# Designing a minibinder against ribosomal protein S8

The binder covers a mixed surface on 30S ribosomal protein S8 from *Cyanidioschyzon merolae*, where acidic and aromatic side chains on helices lie beside loops and a strand. It is a 91-residue minibinder that docks through helices 1 and 5 and its C-terminal loop. All structures and binding outcomes here are predictions, with no affinity measurements behind them.

Target sequence: MNYILNSFINRINVIKKKNVPSFLVTYSPIILDLLHLLLHEGFIIKISIVDHSNILIHLNPNCKFQLKLFKKTFNIKNIKKKYFSLIFSTSKGFFFEDYYCFKNIPKGKPMFIIIHEK

Starting binder: DSIVDFVRAAMREPNSKKFFKNLIEVAKGGKKAEEALKKLKEFVEKSDSKELKKYFKLFDELVKNGKLSKKERKFLYRAAERGVRTFKNND

Each candidate carries one binder mutation and is compared with the baseline, the best design so far.

## 1. R82L

R82L is predicted to bind far worse. The helix 5 arginine forms salt bridges with target E41 and D98 and rests against target F96. Leucine cannot pair with acids, which probably explains why no reliable docking emerges.

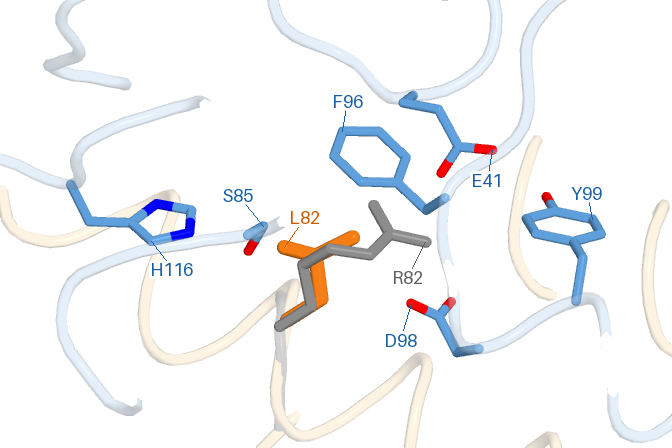
R82L overlaid on the earlier pose near target E41, F96 and D98, with the old side chain gray, the new one orange and target residues blue. These views use one predicted model apiece and draw its polar contacts as dashes; a bond that most other predictions lack is treated as absent in the text.

## 2. R85M

R85M leaves predicted binding about the same. On helix 5, methionine gives up arginine's hydrogen bonds to target S85 and the target K82 backbone, but still touches target K82 and H116 and adds Y83. Packing may compensate for the lost bonds. The baseline keeps arginine.

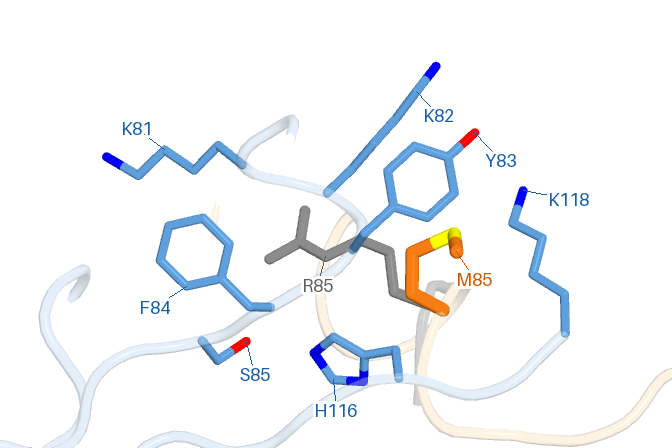
R85M beside target K82, Y83, S85 and H116.

## 3. R8K

With R8K, predicted binding is essentially unchanged. Lysine on helix 1 still lies against target H40, but lacks arginine's salt bridge to target E41 and hydrogen bond to Y99. Those links appear dispensable, though the mutation is not adopted.

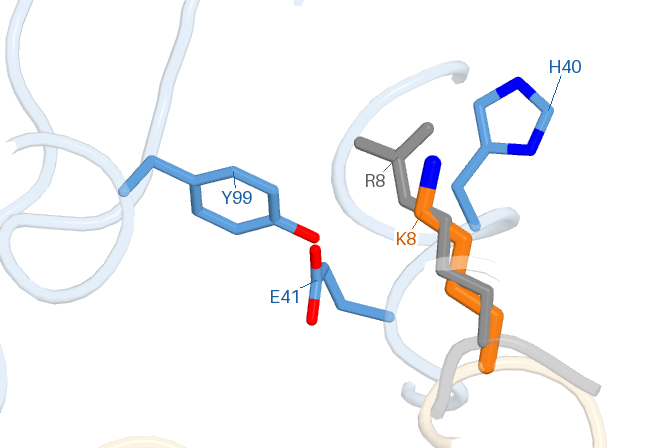
R8K with target H40, E41 and Y99.

## 4. R78K

R78K is predicted to bind better and becomes the baseline. Both helix 5 side chains lie against target D98, so the contacts do not explain the gain. Lysine may fit more easily while keeping a positive charge near the acid.

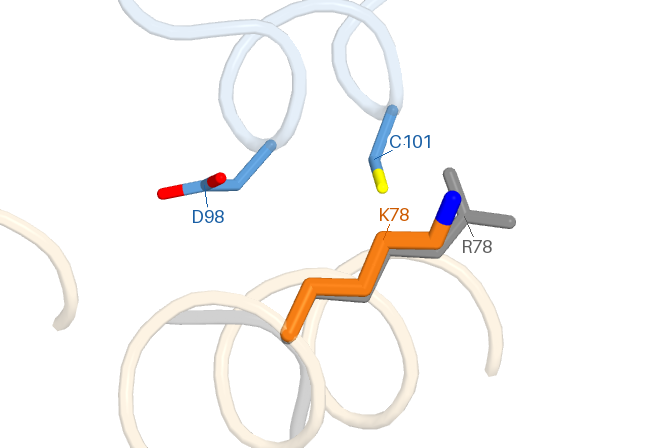
R78K near target D98 and C101.

## 5. K74A

Predicted binding is worse with K74A. Alanine on helix 5 scarcely reaches target C101, which lysine touched. Binder K78 picks up that contact, but binder V4 and R8 lose their links to target Y99, and F75 leaves target D98. The cost may lie in this wider rearrangement, and lysine stays.

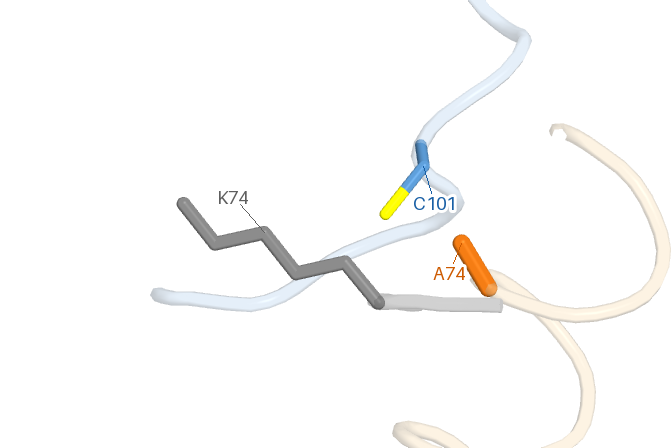
K74A beside target C101.

## 6. T86I

T86I is expected to bind far worse. Isoleucine keeps the helix 5 contact with target F43 and adds H116, but binder R85 loses its hydrogen bond to target S85, and binder F87 leaves target G42. The larger side chain may displace its neighbours, so threonine remains.

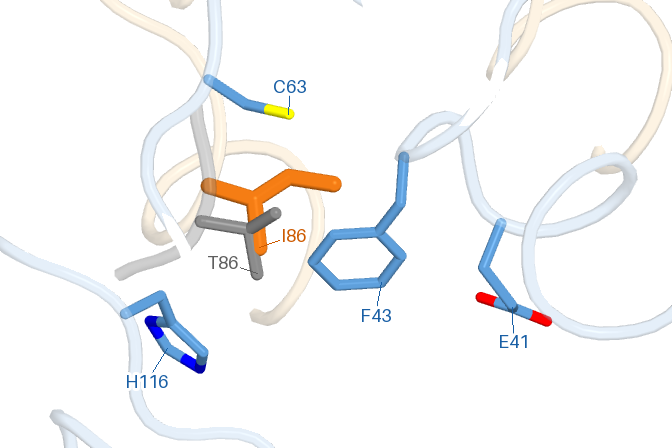
T86I near target F43 and H116.

## 7. R82A

R82A is also predicted to bind far worse, and the model finds no convincing placement. Alanine removes the salt bridges to target E41 and D98 and the packing against F96. Since it is too small to crowd the site, the missing arginine interactions are the likely cause.

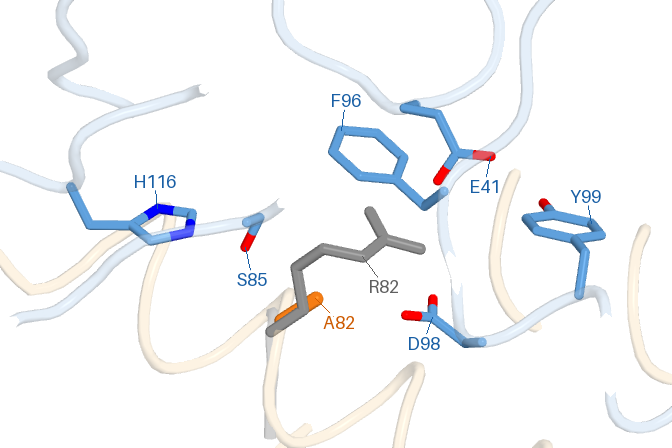
R82A overlaid on the earlier pose near target E41, F96 and D98.

## 8. R85P

For R85P, the prediction is far worse binding, with no dependable pose. The baseline arginine hydrogen-bonds to target S85 and touches H116. Methionine managed without that bond, so proline more likely does harm by distorting helix 5.

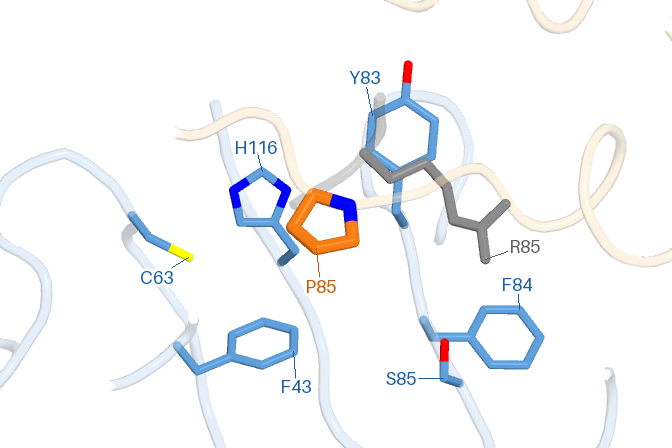
R85P near target S85 and H116.

## 9. F75Y

F75Y is predicted to bind better and is carried forward. The helix 5 ring stays against target D98, Y99 and F102 but leaves C101, as does binder K74. Binder D1 gains a salt bridge with target K103 and binder K71 a hydrogen bond to target N104, while binder R8 loses its bond to target Y99. The added hydroxyl has no evident partner, so the benefit may come from a shift in seating.

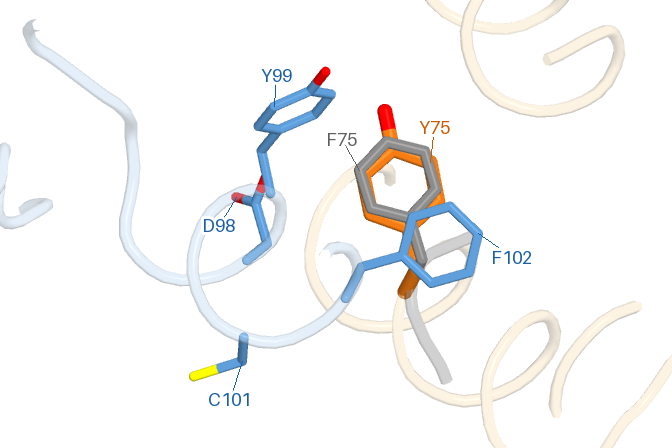
F75Y among target D98, Y99, C101 and F102.

## 10. R82H

The model predicts far worse binding for R82H. Histidine touches target E41 and F43 and hydrogen-bonds to the E41 backbone, but loses the salt bridges to E41 and D98 and the contact with F96. Shorter and usually neutral, it seems unable to replace arginine, despite new binder hydrogen bonds to target N60 and N62.

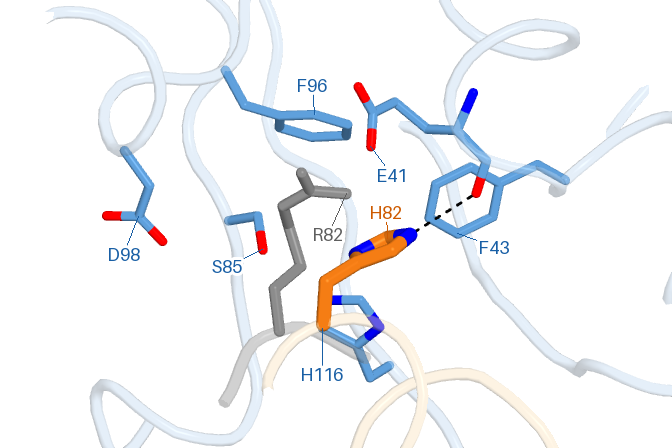
R82H with target E41, F43, F96 and D98.

## 11. P14E

P14E is expected to bind worse. The loop proline only grazes target N62, and glutamate finds no lasting partner. Binder R12 loses its hydrogen bond to the target L39 backbone, and distant contacts change too. Proline, which is retained, may help by stiffening the loop.

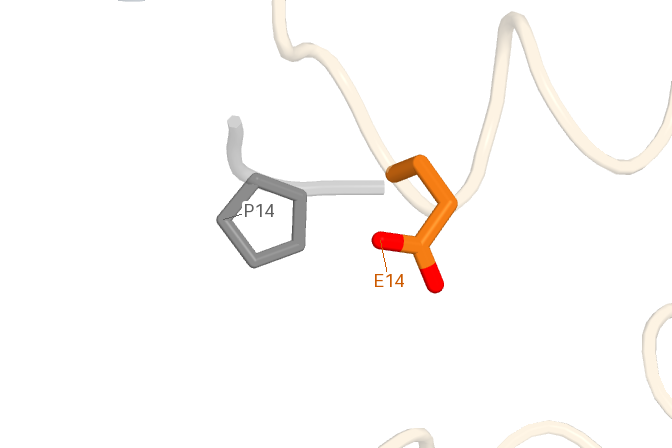
P14E, with the old binder overlaid on the new pose and no target residue close enough to draw.

## 12. M11R

M11R is predicted to bind better, giving a new baseline. Methionine on helix 1 merely rests against target E41. Arginine keeps that contact, adds a salt bridge to it and hydrogen-bonds to the target H40 backbone, while its own backbone bonds to target N60. Binder R8 gives up its salt bridge to E41, suggesting that position 11 is better placed to serve this acid.

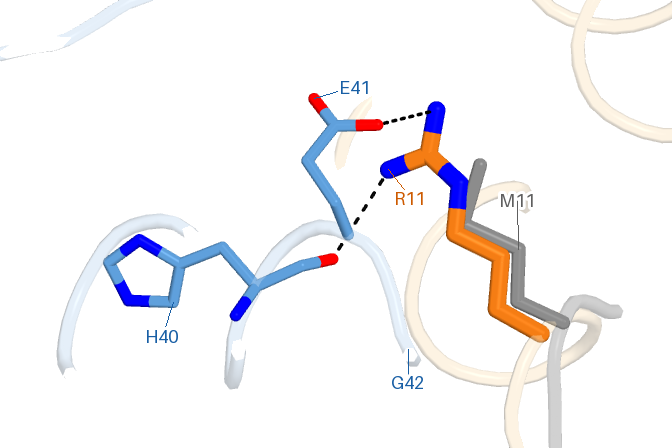
M11R beside target H40, E41 and G42.

## 13. K71E

With K71E, the binder is predicted to bind worse. Glutamate on helix 5 still touches target F102 but loses lysine's hydrogen bonds to the F102 backbone and target N104. Binder D1 and I3 also leave F102. A hydrogen-bond donor seems preferable here, and lysine is kept.

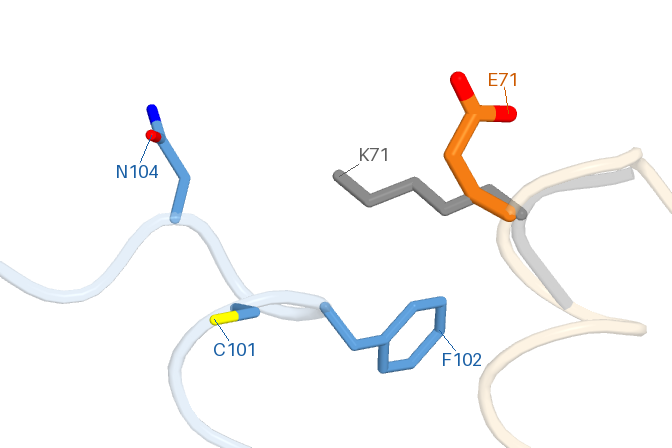
K71E near target F102 and N104.

## 14. Y75F

Y75F, a return to the original residue, is predicted to bind far worse. Either ring touches target D98, Y99 and F102, though binder I3 now loses contact with F102. The contacts hardly account for so large a drop, but both comparisons at this position favor tyrosine.

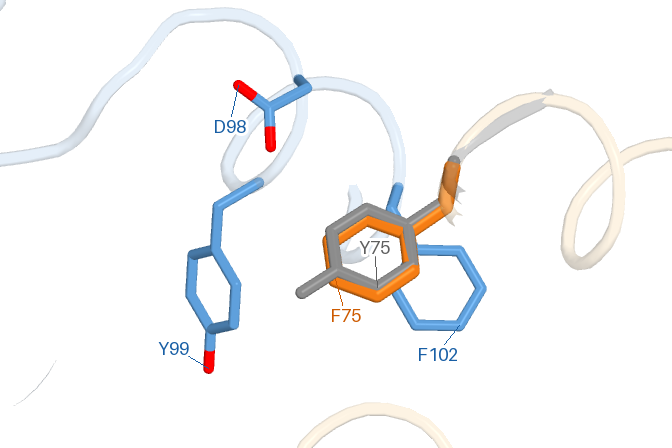
Y75F among target D98, Y99 and F102.

## 15. K78F

Predicted binding becomes far worse with K78F. Phenylalanine touches target D98 just as lysine does, so the contacts offer no explanation. Plausibly, a rigid, uncharged ring suits this acidic neighbour less well than either lysine or arginine.

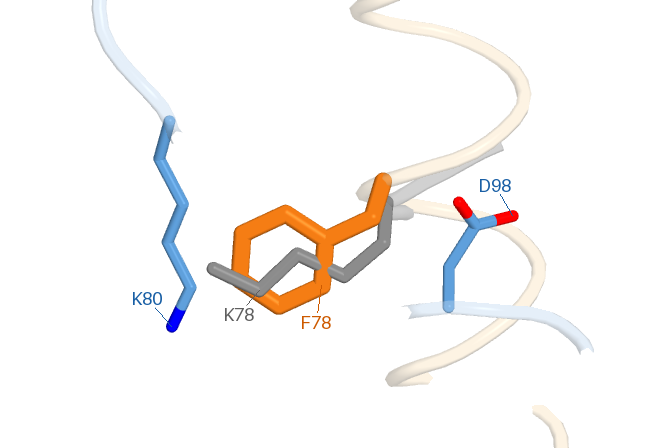
K78F near target K80 and D98.

## 16. R8L

R8L is expected to bind far worse and yields no trustworthy pose. In this baseline, arginine's only contact is with target H40. Since lysine was tolerated earlier, the position may need a long, positively charged side chain even without a salt bridge.

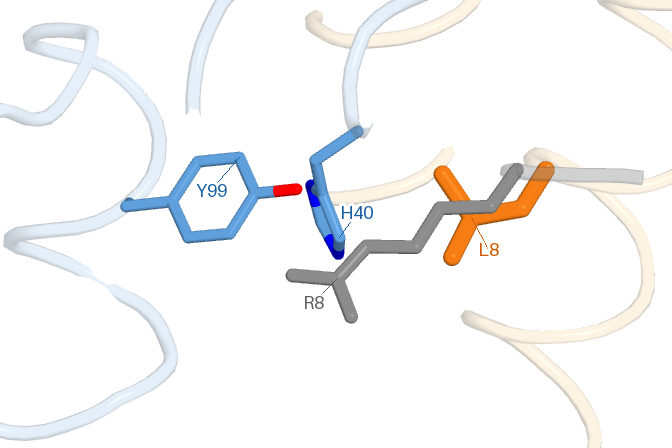
R8L near target H40 and Y99.

## 17. I3M

The prediction for I3M is far worse binding. Isoleucine on helix 1 lies against target F102, whereas methionine makes no stable contact. Binder E72 also leaves F102, and binder R11 and K71 lose their hydrogen bonds to target N60 and N104, respectively. The branched side chain may help seat both helices, and it stays.

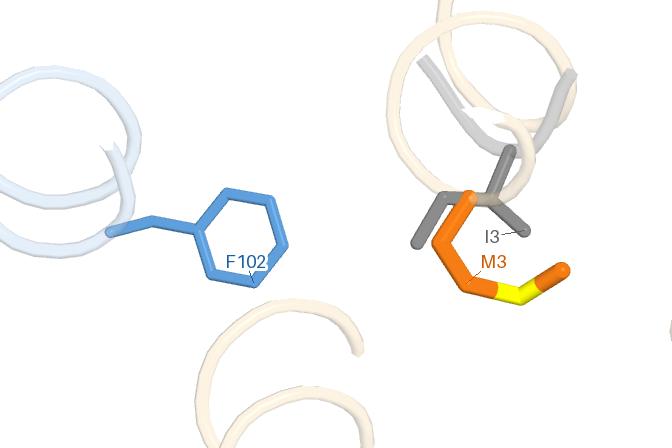
I3M beside target F102.

## The final design

The best design is candidate 12, which carries M11R/F75Y/R78K. It is predicted to bind far better than the starting binder, and its interface is modelled with confidence.

Final binder: DSIVDFVRAARREPNSKKFFKNLIEVAKGGKKAEEALKKLKEFVEKSDSKELKKYFKLFDELVKNGKLSKKERKYLYKAAERGVRTFKNND

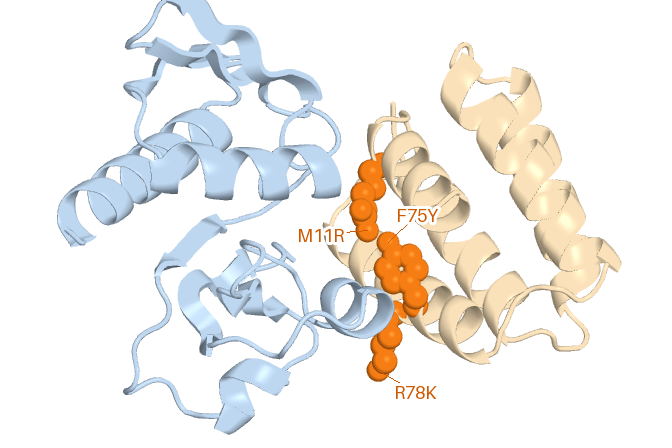
The final complex, with the target pale blue, the binder pale orange and the M11R/F75Y/R78K side chains as orange spheres.

## What this target wants

The predictions favor positive charge facing target E41 and D98. Arginine at binder position 82 bridges both acids, and leucine, alanine and histidine all fall far short. Arginine at 11 also pairs with E41, while lysine at 78 is preferred beside D98. Position 8, against target H40, accepts arginine or lysine.

Around target Y99 and F102, the predictions favor tyrosine at binder position 75, isoleucine at 3 and lysine at 71, which donates hydrogen bonds. Binder V4 here, and F87 and K88 on the target's loops, also make contact but remain untested. Position 85 accepts arginine or methionine.

The changes predicted to weaken binding include hydrophobic replacements at binder positions 8, 78 and 82, glutamate at 14 or 71, alanine at 74 and proline at 85. Even modest swaps, such as isoleucine for threonine at 86 or methionine for isoleucine at 3, are best avoided, apparently because they unsettle other parts of the interface.